# Substitutions in a nanobody against Jumonji domain containing 8

The target is Jumonji domain containing 8 from Neognathae.

Target sequence: MEQLNGAVAFGIAGSGSGVPFHWHGPGYSEVIFGRKRWFLYPPDKTPHFHPNETTLAWLHHTYPALPLAERPLECTLRPGEVLYFPDRWWHATLNLDTSVFISTFLG

Starting nanobody, numbered sequentially along the chain: QVQLAESGGGLVQPGGSLRLSCSASGGFSSFLLVGWYRQAPGKQRELVASILPLSDGDTNYADSVKGRFTISRDNVEKRVYLEMNNLKPEDTAVYYCNAHRDSDEYWGQGTQVTVSS

Backbone model:
């Protein structure tokens, strides 16, 4: 079994903020306070998004026009829950409340 | 299955006001995104305004309606409203409520708004 040691990122961000679609190595994300909505695609399914578009703008303008087959996996992460993002999975986030969160990057 | 119902359409003179209402059984608190769309004859359906009920109600508007239209929600009445002020003939269309929950999409049947002398 690979022993995983990674960087930890701590953040506080307001409602409506988030990170647009990107991918990187695997990790865990958890919310200490607030709620964070995640949008995910597997590595072989490139999301339709514009590079300068915030997640909020994408949600208002692009998300509703997506064909059924191109809609993301979605979940809302709440305090006491942990989300594992696998290697090279696309993800974007939207803070539904002012949120305090920690991400641990495993590789 | 969620059922969306619109109301509040009608005939109004230029410069007038209307308030559209959209209701959903069980309300909107679990919906990620609710929007008002409109479609004039021979035109594509276009977004007018949208709101994020699941968050603290972030809103967005088409440029053509900014400053004149306001989208809002009322959790007690279980409705999303579109307040339309200073109406113009080019606002004439069928207006539709649209809502997204957990990758499911729902549409209302539409309500006619006619802005005409």
């Amino acid at each position: 079994m690979e022993q995983l040691n990674g960087a930890v990122a701590f953040g506080i961000a307001g409602s409506g903020s988030g990170v647009p679609f990107h991918w990187h190595g695997p990790g865990y994300s958890e919310v200490i306070f607030g709620r964070k909505r995640w949008f995910l695609y597997p590595p072989d399914k490139t999301p339709h998004f514009h590079p300068n578009e915030t997640t909020l703008a994408w949600l208002h303008h692009t998300y509703p026009a997506l064909p059924l087959a191109e809609r993301p996996l979605e979940c809302t992460l709440r305090p006491g829950e942990v989300l594992y993002f696998p290697d090279r999975w696309w993800h974007a986030t939207l803070n539904l409340d002012t949120s305090v969160f920690i991400s641990t990057f495993l590789g | 299955q969620v059922q969306l119902a619109e109301s509040g359409g009608g005939l109004v003179q230029p410069g007038g006001s209307l308030r559209l209402s959209c209701s959903a059984s069980g309300g909107f608190s679990s919906f990620l995104l609710v929007g008002w769309y409109r479609q004039a004859p021979g035109k594509q359906r276009e977004l007018v305004a949208s709101i994020l009920p699941l968050s603290d109600g972030d809103t967005n508007y088409a440029d053509s309606v900014k400053g004149r239209f306001t989208i809002s929600r009322d959790n007690v009445e279980k409705r999303v409203y579109l307040e339309m002020n200073n109406l113009k003939p080019e606002d004439t269309a069928v207006y539709y409520c649209n809502a997204h929950r957990d990758s499911d999409e729902y549409w209302g049947q539409g309500t006619q708004v006619t802005v005409s002398s």

Nothing here is measured: every structure and every effect on binding is a computed prediction.

## Leu52Phe

Leu52Phe is a far poorer predicted binder than the starting design, which remains the running best. In CDR2, the leucine rests against the target's helical residues Leu56, Leu59 and His60. With phenylalanine, the model finds no reliable placement for the nanobody, perhaps because a rigid aromatic ring cannot fit this patch.

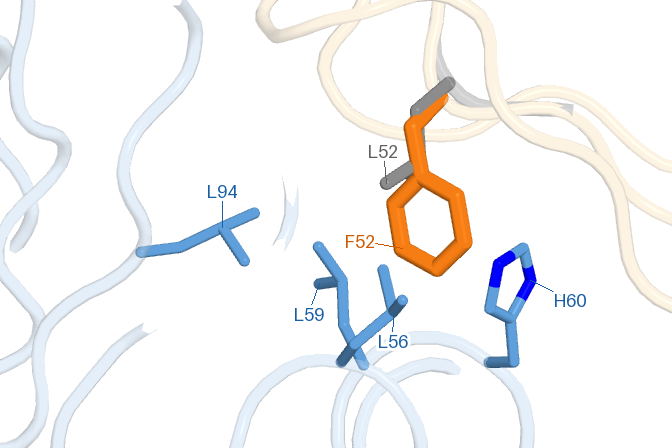
Leu52Phe overlaid on the earlier complex, with the old side chain gray, the new one orange and target Leu56, Leu59, His60 and Leu94 blue. Only one of the repeated predictions is pictured each time, with dashes for its possible hydrogen bonds; the description keeps to bonds found in a majority of the models.

## Ser55Pro + His100Gly

Ser55Pro + His100Gly comes out far behind in the prediction and is dropped. Ser55 in CDR2 lies against target Leu96, and His100 in CDR3 against target Tyr63. The mutant's binding mode is uncertain. Proline restricts the backbone and glycine removes the histidine ring, so either could be responsible.

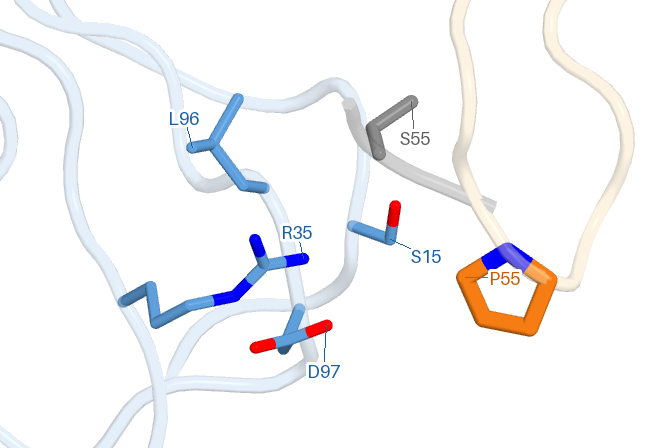
Ser55Pro overlaid on the earlier complex, with target Ser15, Arg35, Leu96 and Asp97.

## Leu33Asn

Leu33Asn is less likely to bind, by the model, and is not kept. This CDR1 position trades nonpolar contact with target Pro64 for a hydrogen bond to the backbone of target Leu59. Contacts also shift around CDR2, and framework Asn60 loses its bond to target His61. The new polar contact apparently does not repay the lost packing.

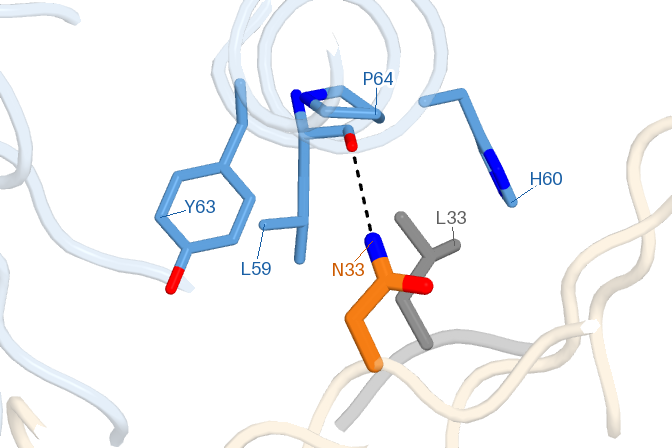
Leu33Asn beside target Leu59, His60, Tyr63 and Pro64.

## Asp102Asn

Asp102Asn leaves predicted binding about the same, so the running best keeps aspartate. A salt bridge from CDR3 to target Arg37 becomes a neutral hydrogen bond to the same residue. This suggests that a polar partner for the arginine suffices, even without a charge.

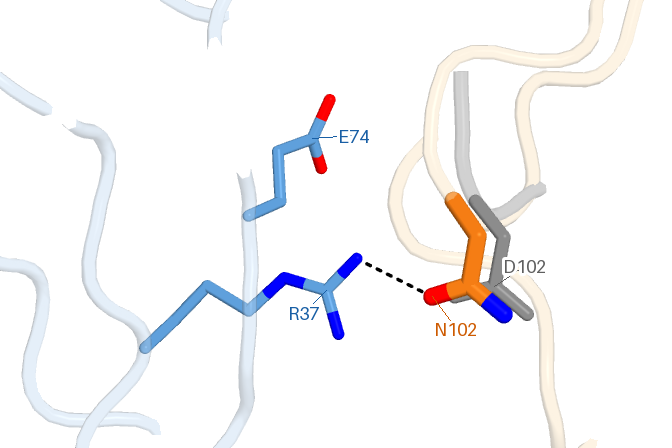
Asp102Asn with target Arg37 and Glu74.

## Ser103Asn

Ser103Asn comes out level in the prediction and is not adopted. This CDR3 residue keeps its backbone hydrogen bond to target Arg71 but loses the serine's bond to the backbone of target Pro72. The latter therefore seems to contribute little.

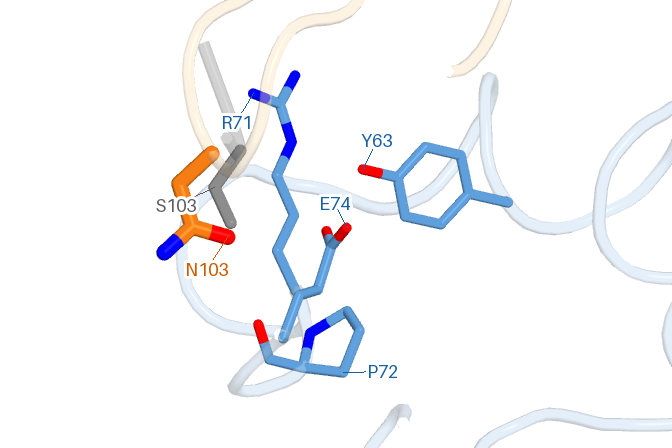
Ser103Asn among target Tyr63, Arg71, Pro72 and Glu74.

## Ser55Glu

Ser55Glu is predicted to bind more tightly and becomes the running best. Whereas serine simply sits against target Leu96, glutamate contacts target Ser15 and Asp97, forms a backbone-to-backbone hydrogen bond with Leu96, and bonds to both the side chain and backbone of Thr98. This network plausibly outweighs the nearby like charge of Asp97. The backbone bond to target Arg35 also passes from binder Leu54 to Pro53, while binder Asn60 loses its bond to target His61.

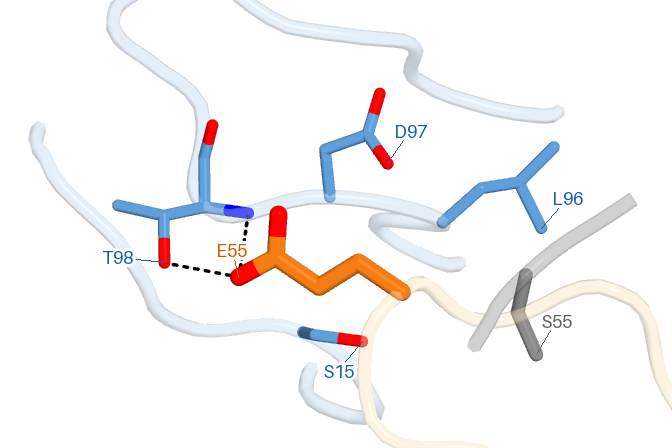
Ser55Glu with target Ser15, Leu96, Asp97 and Thr98, the old binder overlaid on the new complex.

## Asp56Gly

Asp56Gly, added to Ser55Glu, is a better predicted binder and is carried forward. The CDR2 aspartate only grazes target Ser15, and glycine makes no lasting contact, but neighboring Glu55 gains a backbone hydrogen bond to Ser15. The benefit is probably indirect: glycine may let the loop settle, and it removes a negative charge next to Glu55.

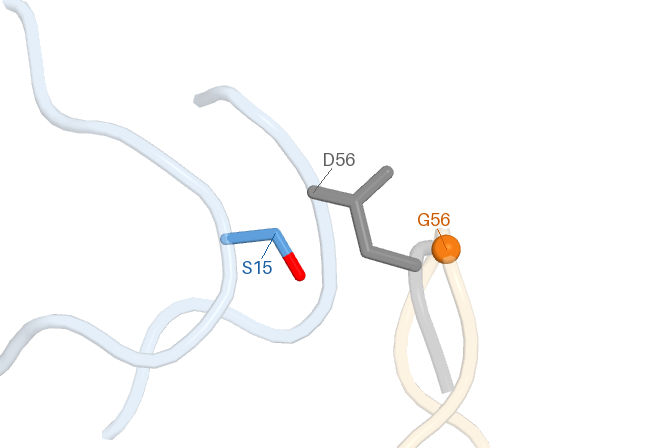
Asp56Gly near target Ser15.

## Thr59Pro

With Thr59Pro, the nanobody is predicted to bind far more weakly, and the running best stands. Both residues, at the end of CDR2, merely brush target His60. The losses lie elsewhere: binder Leu32 leaves target Leu59, Glu55 loses its backbone bond to target Ser15, and Glu105 no longer rests on target Arg71. Proline may distort the backbone that supports the binding surface.

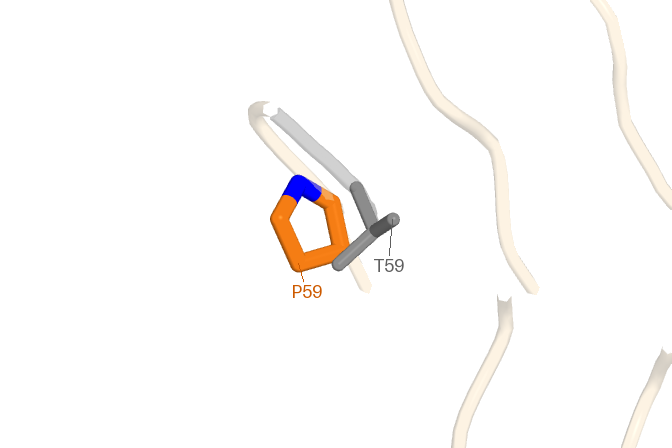
Thr59Pro, with no target residue close enough to be drawn.

## Ser103Thr

Ser103Thr comes out behind in the prediction and is set aside. The backbone hydrogen bond to target Arg71 disappears, leaving only glancing contact with Arg71 and Pro72. Binder Asp102 is no longer near the like charge of target Glu74, but this evidently does not compensate. Threonine's branch close to the backbone may disfavor the shape the bond requires.

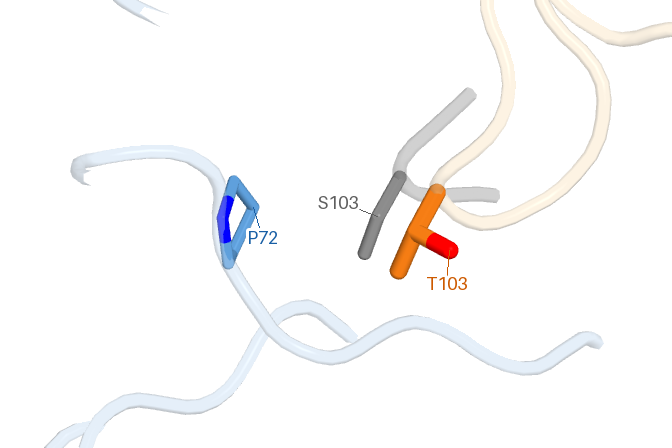
Ser103Thr beside target Pro72.

## Pro53Ala

Pro53Ala is a poorer predicted binder, so proline stays. This CDR2 position loses its backbone hydrogen bond to target Arg35 and only skims Arg35 and Leu96. Binder Leu52 and Leu54 gain contacts with target Leu56 and Ser15, respectively, while binder Leu32 loses target Arg37. The proline ring may hold the backbone in position for Arg35.

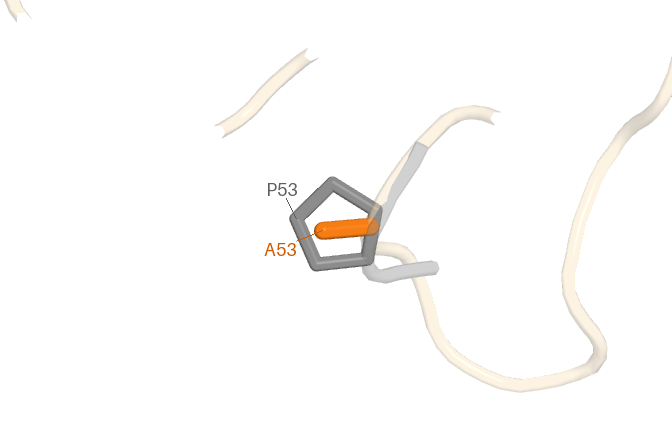
Pro53Ala, with no target residue near enough to appear.

## Leu52Met + His100Gly

By the model, Leu52Met + His100Gly is much less likely to bind, and neither substitution is kept. In the running best, Leu52 contacts target Leu59 and His60, and His100 contacts target Tyr63. The mutant has no dependable predicted arrangement. Both mutants containing His100Gly fare badly, which casts suspicion on it, but it is never tested alone.

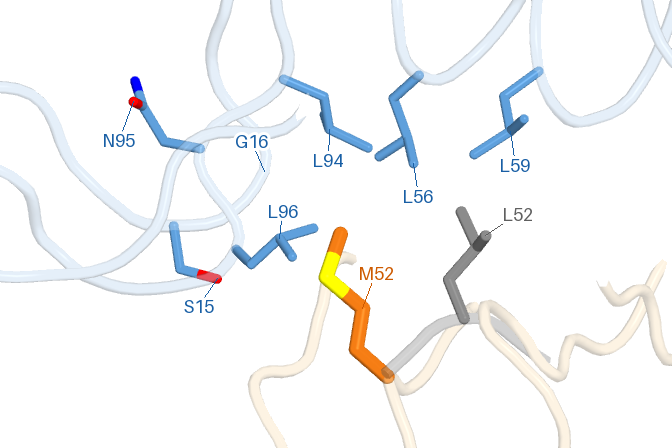
Leu52Met with target Ser15, Gly16, Leu56, Leu59, Leu94, Asn95 and Leu96.

## Thr59Val + Ser103Gly

Predicted binding is essentially unchanged by Thr59Val + Ser103Gly, and the pair is not adopted. Valine, like threonine, hardly reaches target His60. Gly103 keeps the backbone bond to target Arg71 and adds another to target Glu74. Meanwhile, binder Asp102 loses a backbone bond to target Tyr63 and Glu105 loses its packing against Arg71, so gains and losses may cancel.

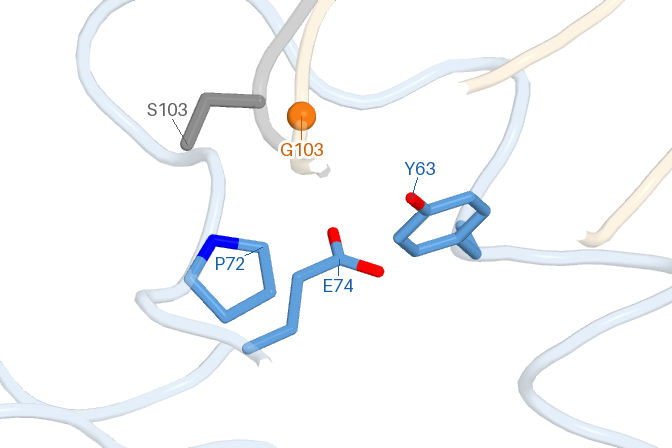
Ser103Gly with target Tyr63, Pro72 and Glu74.

## Leu32Gln

Leu32Gln falls far behind in the prediction and is discarded. The CDR1 leucine nestles against target Arg37, Phe39 and Leu59, a largely nonpolar surface. With glutamine, the model cannot place the nanobody with confidence, consistent with the cost of burying a polar amide there.

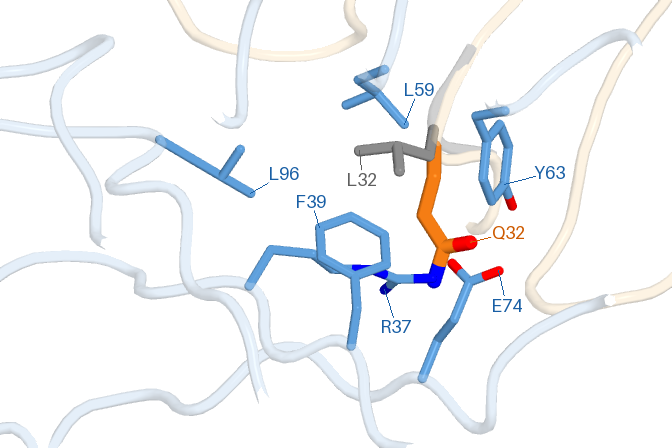
Leu32Gln overlaid on the earlier complex, with target Arg37, Phe39, Leu59, Tyr63, Glu74 and Leu96.

## Leu54Val + Ser103Leu

Leu54Val + Ser103Leu is predicted to bind more weakly and is not retained. Position 54 in CDR2 shifts its contact from target Leu96 to Gly16 and Leu94, while Leu103 preserves the backbone bond to target Arg71. Binder Leu32 gains target Tyr63, but Asp102 loses its backbone bond to that residue, and Glu55 loses contact with target Asp97 and the Thr98 backbone. The thinner Glu55 network may explain the decline, which cannot be assigned to either substitution.

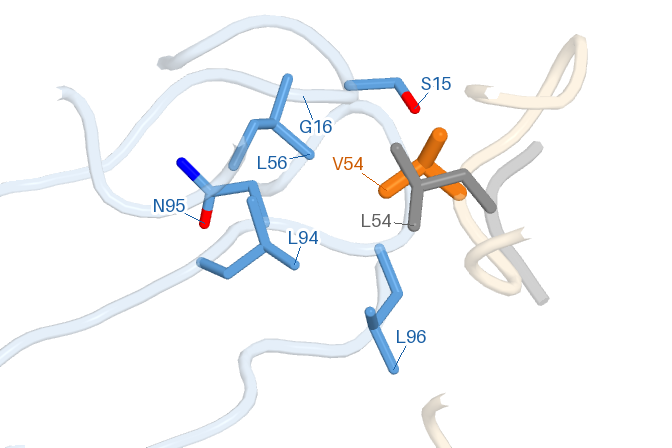
Leu54Val with target Ser15, Gly16, Leu56, Leu94, Asn95 and Leu96.

## Leu54Pro

Leu54Pro is a much poorer predicted binder, leaving the running best unchanged. Proline keeps contact with target Leu96 and adds Gly16 and Leu94, yet binder Pro53 loses its backbone bond to target Arg35, and Leu32 loses target Arg37. Consecutive prolines may force a loop shape whose cost exceeds the value of the added packing.

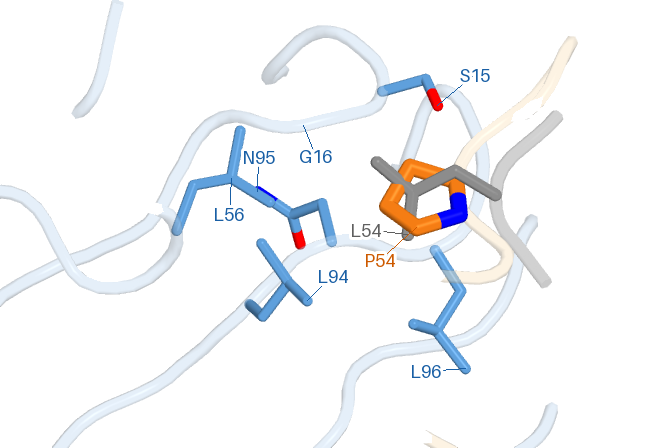
Leu54Pro with target Ser15, Gly16, Leu56, Leu94, Asn95 and Leu96.

## Leu54Thr + Ser103Gly

Leu54Thr + Ser103Gly comes out ahead in the prediction and becomes the running best. Threonine exchanges leucine's packing on target Leu96 for light contact with Ser15, Gly16 and Leu94 through Leu96. Gly103 retains the backbone bond to target Arg71. Binder Leu32 moves from target Leu59 to Tyr63, while Leu52 and Glu55 gain packing on target Leu56 and Ser15, respectively. Binder Asp58 and Asp102 lose their respective hydrogen bonds to target His60 and Tyr63.

These mixed changes do not clearly explain the gain. Ser103Gly brings no predicted benefit alongside Thr59Val, which hints at a role for threonine, but neither substitution is isolated.

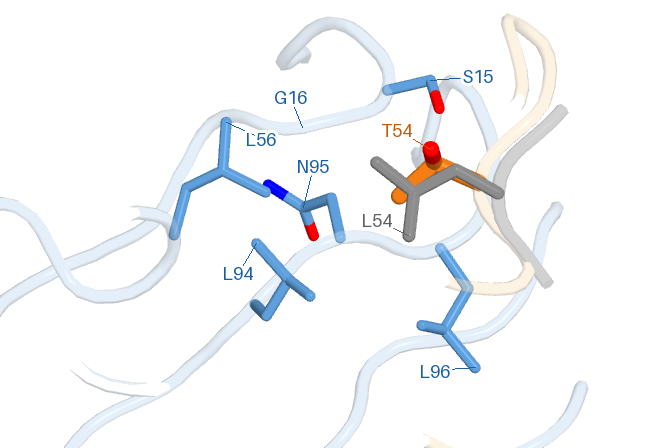
Leu54Thr with target Ser15, Gly16, Leu56, Leu94, Asn95 and Leu96.

## The final design

The best design overall carries Leu54Thr + Ser55Glu + Asp56Gly + Ser103Gly. It is a far better predicted binder than the starting nanobody, and its interface is modelled with confidence.

Final sequence: QVQLAESGGGLVQPGGSLRLSCSASGGFSSFLLVGWYRQAPGKQRELVASILPTEGGDTNYADSVKGRFTISRDNVEKRVYLEMNNLKPEDTAVYYCNAHRDGDEYWGQGTQVTVSS

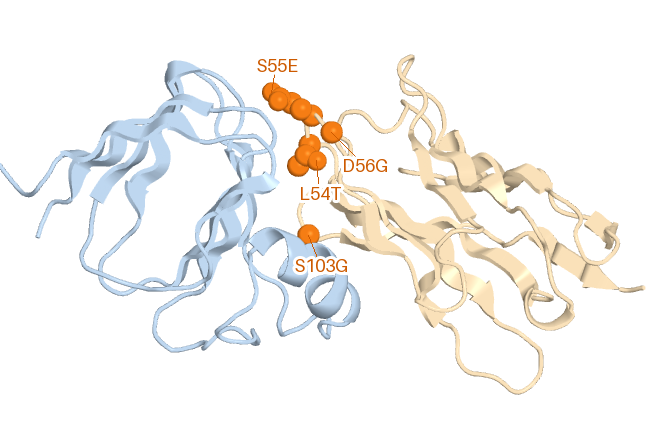
The final complex, with the target pale blue, the binder pale orange and the side chains that differ from the start shown as orange spheres.

## What the predictions favor against this target

The predictions favor a nonpolar core of leucines: binder Leu32 against target Arg37, Phe39 and Tyr63, Leu33 against target Pro64, and Leu52 against target Leu56, Leu59 and His60. His100 on target Tyr63 is prudent to keep. Binder Ser50, Asp58 and Asn60 also contact the target's helical stretch from Leu56 to His61, but are untested.

In CDR2, the model prefers Pro53 for the backbone bond to target Arg35, glutamate at 55 to engage target Ser15 and Leu96 through Thr98, and glycine at 56. Threonine at 54 is favored in combination with Gly103. In CDR3, aspartate or asparagine at 102 suits target Arg37. Target Arg71 takes a salt bridge from binder Glu105 and a backbone bond from position 103, where serine, asparagine and glycine all appear acceptable.

The predictions argue against polar amides at binder positions 32 and 33, phenylalanine at 52, alanine at 53, threonine at 103, and proline at 54 or 59. Proline at 55, methionine at 52, glycine at 100, valine at 54 and leucine at 103 are suspect, though each fares poorly only as part of a pair.